The target is a DNA-binding helix-turn-helix protein from Clostridium, possibly one domain of a larger chain. Its site is a largely helical surface where aromatic and aliphatic side chains lie among charged ones.

Target sequence: MSFKELRKRKKLTLEQASDYLGIGFQSLCRYENQGRIPKKAILKKMVYLYDCNAKELGEAILDNLKE

Starting nanobody (VHH): QVQLVESGGGLVQAGGSLRLSCAASGRSSKPFMLGWFRQAQGKEREFVATIMVLSGKTYYTNSVKGRFTISRDDATNTVYLQMNSLKPEDTAIYYCAANTDPRKYDYYNEKAYNYWGQGTQVTVSS

The two are predicted to dock like this:
């Protein structure tokens, strides 16, 4: 699963997710579309918000690395 | 299940201050918004303030902005409402509320909150 798929599984818009994560809309777009890897603090918030486990989080990071 | 218990209400003269507390017990759900609403006698319950759990961002209704401060203690999962420069118009039952569904984002709308406390009375005499 990608970061975008994790967000969409929770049925959250980019605006809703970025506001909850406390980051800019553009930053979330970069994590989802431009291969940028979130730092530890953002990854922890993503686990809380997206209800993802270690396997799902790892798959999203690896998906960003394919480019 | 989350249980919310408010405290700190009471009687105070206009211009005074009160600090409301809301203790959350039970750890079975994950709150995304924690807030305060109030209901004056004969009126609809209205939004007062909310804090976003993950970002720490705060929102206030216009009539309390600059006078009330919402805060949260991460360690104890306790929410506070510091109420300064109180006015008789602030007299109401104050309710603590929590949202555990992040798809319900409208922080000002009581329908976005799925857990509620029993309320604590705040009375401001002139």
């Amino acid at each position: 699963m990608s970061f975008k798929e994790l967000r969409k599984r929770k049925k959250l818009t980019l605006e809703q997710a970025s506001d909850y994560l406390g980051i800019g809309f553009q930053s979330l777009c970069r994590y989802e579309n431009q291969g940028r890897i979130p730092k530890k603090a953002i990854l922890k918030k993503m686990v809380y918000l997206y209800d993802c486990n270690a396997k799902e989080l790892g798959e999203a990071i690896l998906d960003n690395l394919k480019e | 299940q989350v249980q919310l218990v408010e405290s700190g209400g009471g009687l105070v003269q206009a211009g005074g201050s009160l600090r409301l507390s809301c203790a959350a017990s039970g750890r079975s759900s994950k709150p995304f918004m924690l807030g305060w609403f109030r209901q004056a006698q004969g009126k609809e319950r209205e939004f007062v303030a909310t804090i976003m759990v993950l970002s720490g961002k705060t929102y206030y209704t216009n009539s309390v902005k600059g006078r009330f401060t919402i805060s949260r203690d991460d360690a104890t999962n306790t929410v506070y409402l510091q109420m300064n420069s109180l006015k008789p118009e602030d007299t109401a039952i104050y309710y603590c509320a929590a949202n555990t569904d992040p798809r319900k984002y409208d922080y000002y709308n009581e329908k976005a909150y799925n857990y509620w406390g029993q309320g604590t009375q705040v009375t401001v005499s002139s």

Residues are numbered sequentially along each chain, not by an antibody scheme. All structures and binding outcomes here come from a prediction model, and none is measured.

In the starting complex, the binder's Phe32 (CDR1), Leu54 (CDR2) and Pro102 (CDR3) sit against a patch formed by target Tyr20, Tyr48 and Leu49. Binder Lys30 makes a salt bridge with target Asp51, while binder Tyr105 reaches target Gln16 and Asp19. Every mutation is in the nanobody, and each mutant is compared with the parent sequence, the best design up to that point.

## Leu54Asn

Leu54, in CDR2, rests against target Tyr20, Lys45 and Tyr48, with a backbone hydrogen bond to Lys45. With asparagine there, predicted binding is much weaker, and the model cannot place the nanobody reliably. Asparagine is similar in size, so the likely problem is polarity: an amide gives up water reluctantly and is a poor substitute for leucine against aromatic rings.

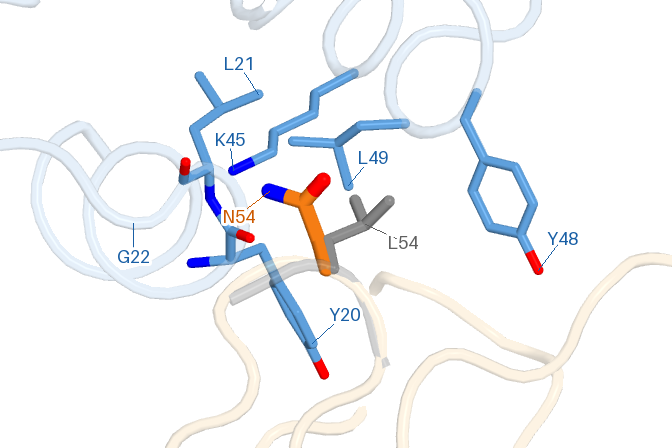
Leu54Asn overlaid on the parent's pose near target Tyr20, Lys45 and Tyr48, with the old side chain gray, the new one orange and target residues blue. The close-ups each come from a single predicted structure, whose polar contacts are dashed; a bond that most other predictions lack is treated as absent in the text.

## Phe32Tyr/Leu54Met/Pro102Arg

Three nonpolar residues change together. Phe32 contacts target Tyr20, Tyr48 and Leu49; Leu54 meets Tyr20, Lys45 and Tyr48; and Pro102 lies against Leu12, Tyr20 and Leu49. The mutant underperforms badly in silico and has no dependable pose. A long, charged arginine among hydrophobic neighbors is a plausible cause, but its effect cannot be separated from the others.

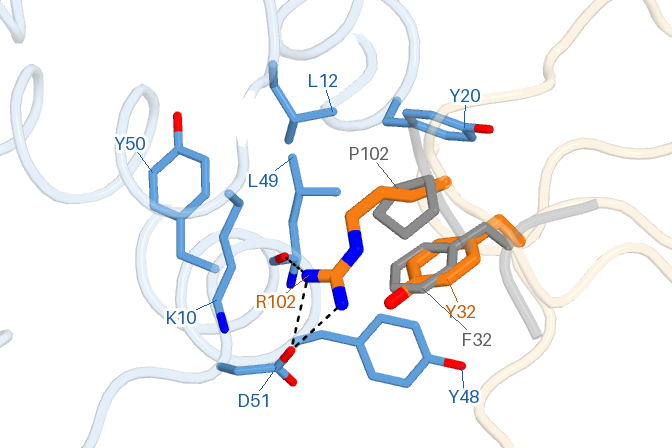
Pro102Arg and Phe32Tyr with target Leu12, Tyr20, Tyr48 and Leu49.

## Ser55Ile/Pro102Lys/Lys104Thr

Ser55, in CDR2, grazes target Asp19, Tyr20 and Gly22, and Lys104, in CDR3, only brushes Tyr20. Pro102 has the firmer contacts, with Leu12, Tyr20 and Leu49. The calculation disfavors this combination and leaves its docking uncertain. Charge at position 102 is again a suspect, though either accompanying mutation could contribute.

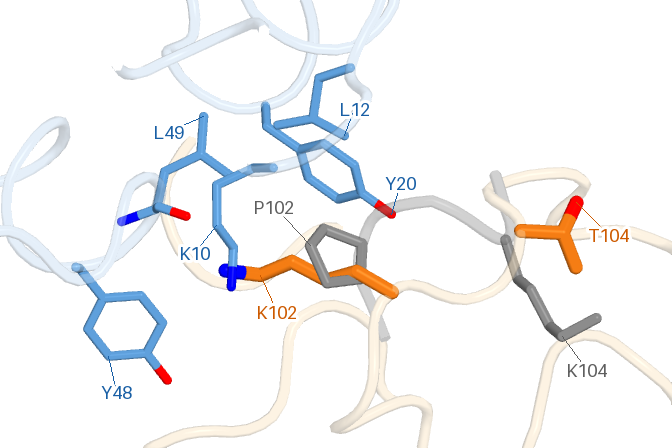
Pro102Lys and Lys104Thr overlaid on the parent's pose near target Lys10, Leu12, Tyr20 and Leu49.

## Pro102Asp

Here the proline against target Leu12, Tyr20 and Leu49 is the only residue replaced. By the model, the mutant is less likely to bind, and no trustworthy complex emerges. Taken with the arginine and lysine mutants, this suggests that the nonpolar surroundings suit neither sign of charge.

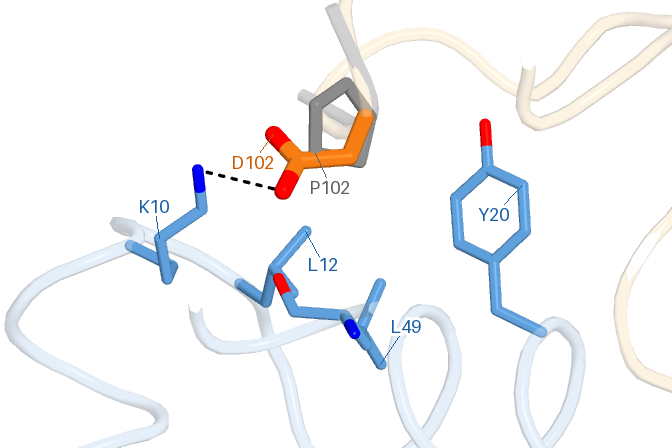
Pro102Asp with target Lys10, Leu12, Tyr20 and Leu49.

## Pro31Phe

Pro31, in CDR1, takes part through a backbone hydrogen bond to target Tyr48. Phenylalanine is predicted to be harmless but no improvement, so the parent stays. The hydrogen bond survives and binder Leu54 picks up target Leu49, yet the new ring finds nothing to rest on. This position seems to contribute mainly its backbone.

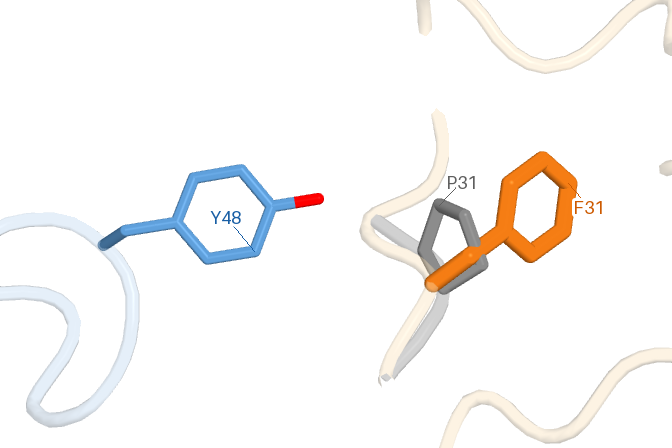
Pro31Phe beside target Tyr48.

## Phe32Tyr/Met33Ser/Val53Ser

Phe32 sits on target Tyr20, Tyr48 and Leu49, while Met33 (CDR1) just reaches Tyr20 and Val53 (CDR2) just reaches Tyr48. Predicted binding is weaker for this mutant, whose placement is unresolved. The two serines remove hydrophobic bulk next to the main contacts and may leave the loops less well supported, although no single mutation can be blamed.

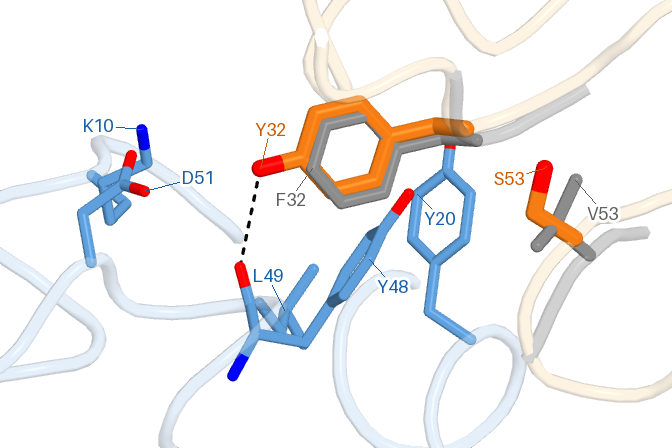
Phe32Tyr and Val53Ser with target Tyr20, Tyr48, Leu49 and Asp51.

## Tyr105Phe

Tyr105, in CDR3, lies along target Gln16, Asp19 and Tyr20 and hydrogen-bonds to Asp19. Without its hydroxyl, the design performs about equally in silico, and tyrosine is retained. Phenylalanine loses Asp19 but keeps Gln16 and Tyr20, and binder Leu54 gains target Leu49. The ring probably matters more than the hydrogen bond, which water can replace at a protein surface.

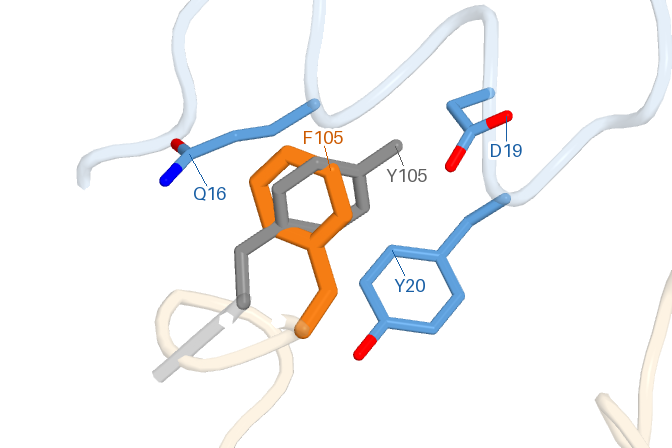
Tyr105Phe with target Gln16, Asp19 and Tyr20.

## Leu54Trp/Lys104Asn/Tyr105Ser

This mutant alters Leu54, on target Tyr20, Lys45 and Tyr48; Lys104, at the fringe of Tyr20; and Tyr105, on Gln16, Asp19 and Tyr20. It is strongly disfavored by the calculation, which settles on no clear binding mode. Tryptophan may crowd the space that leucine fills, and serine removes the ring at 105. Either could account for the loss.

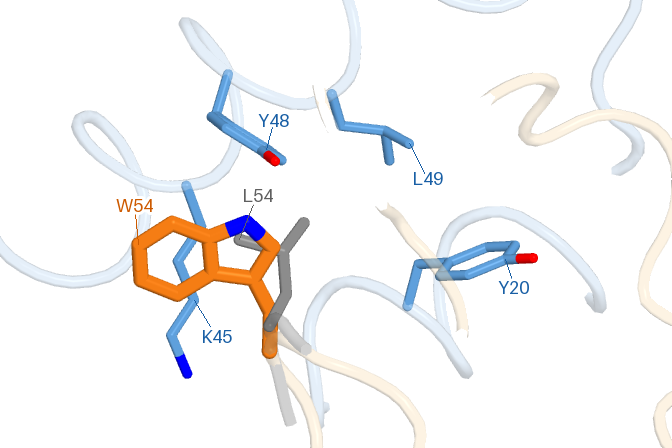
Leu54Trp with target Tyr20, Lys45, Tyr48 and Leu49.

## Phe32Tyr

The ring touching target Tyr20, Tyr48 and Leu49 now gains a hydroxyl with no other mutation. Predicted binding is essentially unchanged, and the parent keeps phenylalanine. Tyrosine preserves those contacts and adds a hydrogen bond to the Tyr48 backbone, while binder Leu54 again reaches target Leu49. The new bond may only repay the cost of stripping water from the hydroxyl. The earlier losses involving Phe32Tyr therefore probably come from its companion mutations.

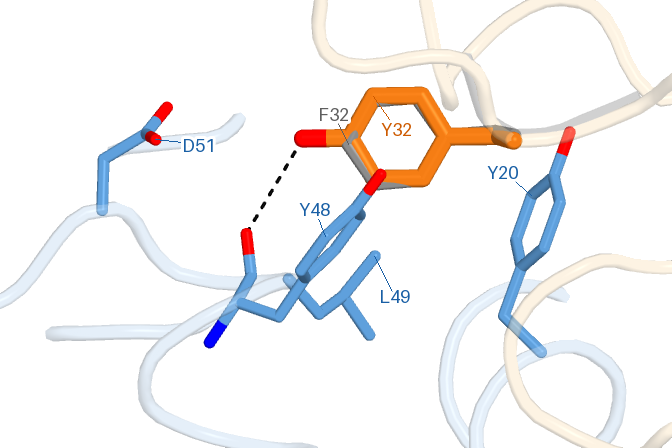
Phe32Tyr with target Tyr20, Tyr48, Leu49 and Asp51.

## Val53Pro/Asn99Asp/Tyr105Thr

Val53 and the CDR3 residue Asn99 make glancing contact with target Tyr48 and Tyr20, respectively, whereas Tyr105 is seated on Gln16, Asp19 and Tyr20. Together the mutations are predicted to be very harmful, and the complex is poorly defined. Losing the ring at 105 is one explanation, but proline could also distort CDR2, and aspartate brings charge close to Tyr20.

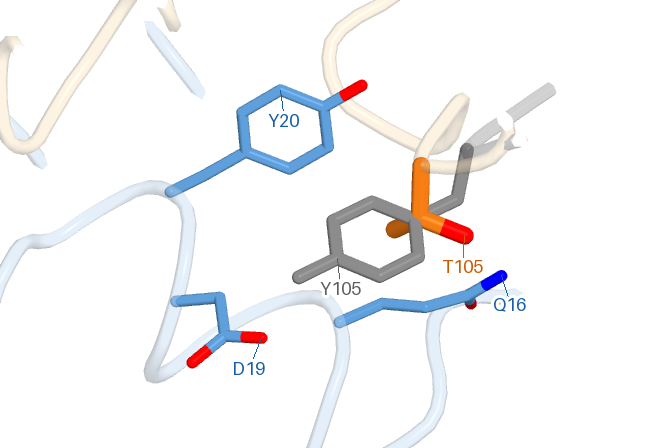
Tyr105Thr overlaid on the parent's pose near target Gln16, Asp19 and Tyr20.

## Met33Tyr

Met33 makes only marginal contact with target Tyr20. The tyrosine mutant outperforms the parent by a wide margin in silico and becomes the new parent sequence. Tyr33 now packs against target Tyr20, and binder Leu54 reaches Leu49, while binder Arg103 loses a backbone hydrogen bond to target Gln16. Since the Leu54 contact also appears in neutral mutants, the gain more likely comes from a broad, rigid ring covering Tyr20 better than a flexible methionine does.

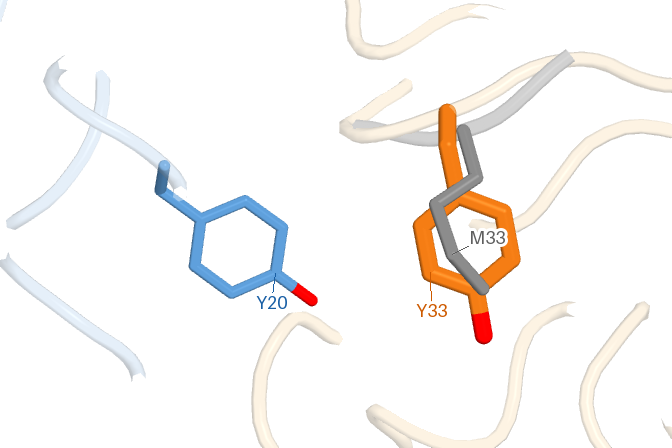
Met33Tyr beside target Tyr20.

## Gly56Glu/Tyr59Asn/Asn114Asp

Gly56 (CDR2) and Asn114 (CDR3) have no persistent contact with the target, and Tyr59 (CDR2) only skims its Asp19. This mutant is more likely to bind, by the model, and all three mutations are carried forward. None of the new side chains holds a steady contact, but binder Met52 now rests on target Asp19, and binder Ser55 hydrogen-bonds to the Asp19 backbone. CDR2 may settle differently, or added negative charge may suit a lysine-rich target. The contacts do not say which mutation is responsible.

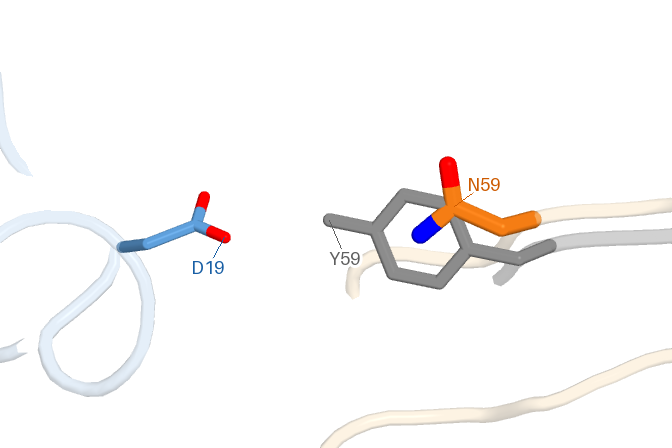
Tyr59Asn near target Asp19.

## Ser55Tyr

In the current parent, Ser55 hydrogen-bonds to the backbone of target Asp19 and makes a backbone-to-backbone bond with Tyr20. Tyrosine makes predicted binding far weaker. It bonds to both the backbone and side chain of Asp19 and spreads over Tyr20, Leu21 and Gly22, but the backbone bond with Tyr20 is gone. Binder Pro102 gains target Leu12, while Met52, Leu54 and Arg103 lose target Asp19, Leu49 and Lys10, respectively. The large ring probably gains its contacts by pushing the loop out of a close fit.

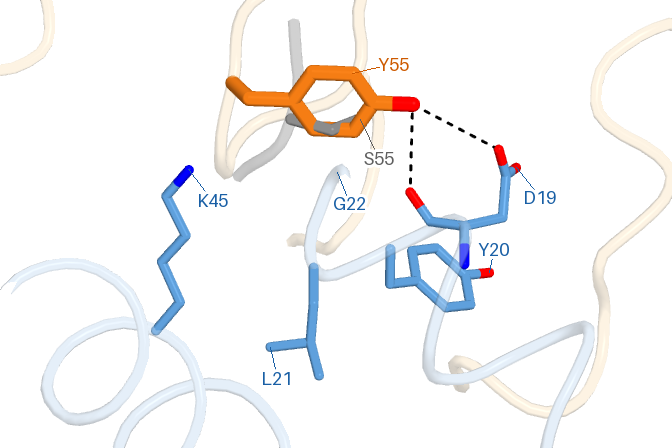
Ser55Tyr with target Asp19, Tyr20, Leu21, Gly22 and Lys45.

## Tyr105Trp

Tyr105 still lies on target Gln16, Asp19 and Tyr20, hydrogen-bonded to Asp19. The calculation disfavors tryptophan here. The indole keeps these interactions and extends to Glu15, but binder Met52 and Ser55 lose their hold on target Asp19, and binder Pro102 trades target Leu49 for Leu12. As phenylalanine is tolerated, the likely trouble is size, with the larger ring shifting its neighbors.

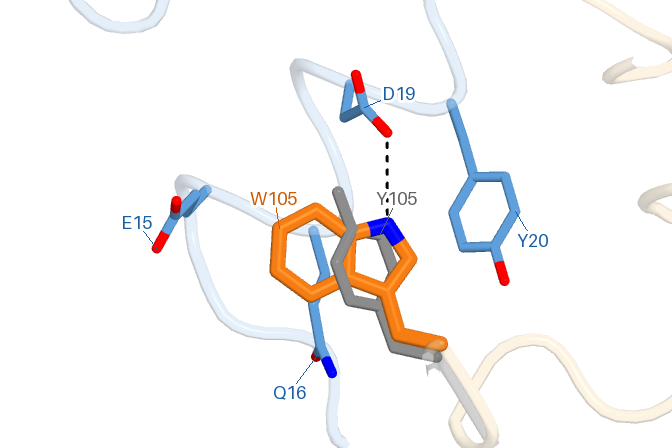
Tyr105Trp with target Glu15, Gln16, Asp19 and Tyr20.

## Arg103Ala

Arg103, in CDR3, lies against target Lys10 and Lys11, its positive charge close to that of Lys11. Alanine is predicted to be helpful and joins the parent sequence. It only brushes Lys10, Lys11 and Leu12, so the design improves despite less contact. Relief of charge repulsion is the simplest explanation.

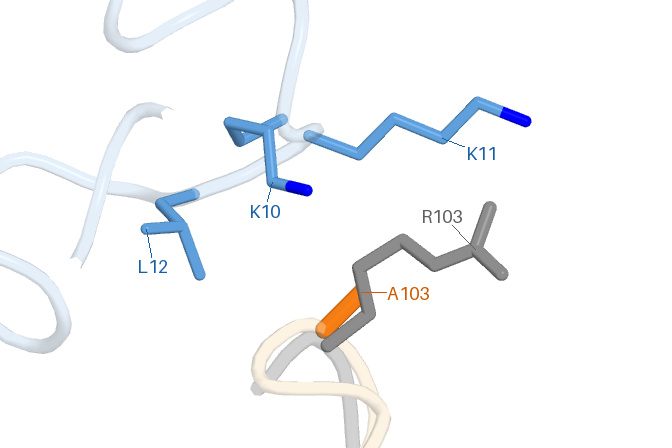
Arg103Ala with target Lys10, Lys11 and Leu12.

## Pro102Ala

Pro102 now contacts target Tyr20 and Leu49 and has a backbone hydrogen bond to Tyr20. The alanine mutant is about as likely to bind, by the model, so proline stays. Alanine keeps both interactions with Tyr20 and touches Leu12 in place of Leu49. The proline ring thus seems dispensable, and the earlier losses here more plausibly reflect charge or bulk.

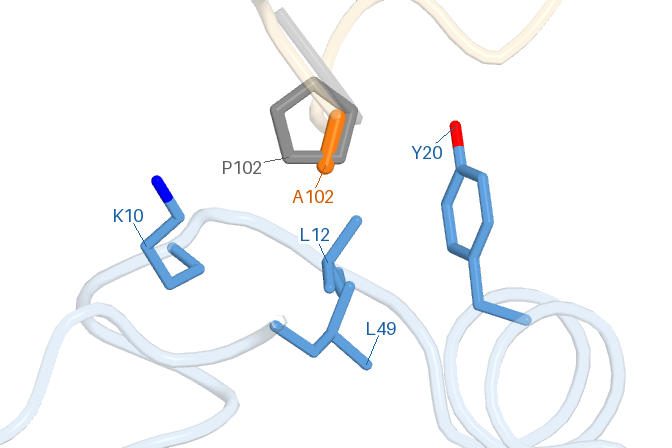
Pro102Ala with target Lys10, Leu12, Tyr20 and Leu49.

## Ser55Ile

Ser55, hydrogen-bonded to the backbone at target Asp19 and Tyr20, is replaced by isoleucine alone. This mutant underperforms in silico and is not kept. Both bonds disappear as isoleucine leans on Gly22 and Lys45, and new contacts from binder Leu54, Pro102 and Ala103 to target Tyr20, Lys10 and Lys11, respectively, do not compensate. As with tyrosine, a larger side chain seems to prevent a close approach to the target backbone.

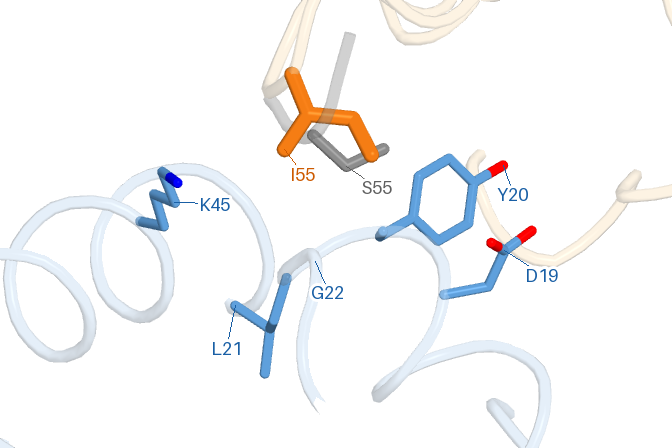
Ser55Ile with target Asp19, Tyr20, Gly22 and Lys45.

## What this target wants

The best design overall carries Met33Tyr/Gly56Glu/Tyr59Asn/Arg103Ala/Asn114Asp. Its interface is confidently modelled, and its predicted binding is much stronger than that of the starting nanobody.

Final sequence: QVQLVESGGGLVQAGGSLRLSCAASGRSSKPFYLGWFRQAQGKEREFVATIMVLSEKTNYTNSVKGRFTISRDDATNTVYLQMNSLKPEDTAIYYCAANTDPAKYDYYNEKAYDYWGQGTQVTVSS

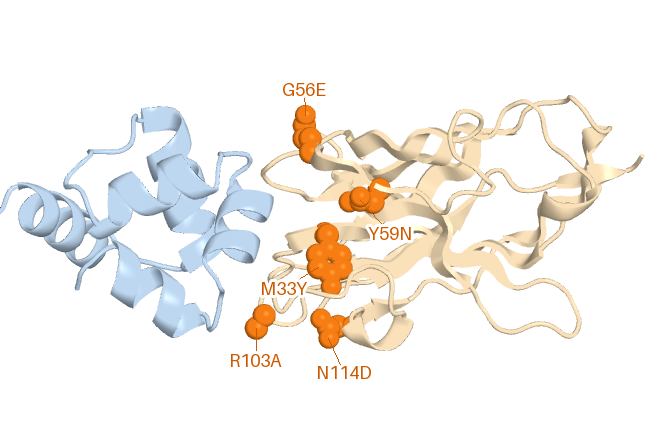
The final complex, with the target pale blue, the binder pale orange and side chains that differ from the start as orange spheres.

The predictions favor a binder that surrounds target Tyr20 and covers neighboring Tyr48 and Leu49. On the binder, that means phenylalanine or tyrosine at 32, tyrosine at 33, leucine at 54, a small nonpolar residue at 102 and a single aromatic ring at 105, with Met52 also resting on Tyr20. Serine is preferred at 55, where it lies close to the target backbone. At the rim of the final model, binder Lys30 and Lys57 pair with target Asp51 and Asp19, though neither is tested by mutation. The substitutions at 56, 59 and 114 are favored only as a set.

The calculations argue against a polar amide at 54, charge at 102, extra bulk at 55, tryptophan at 105 and a positive side chain at 103, facing target Lys11. They favor close fit around Tyr20 and compatible charge at the edges over additional contacts that displace existing ones.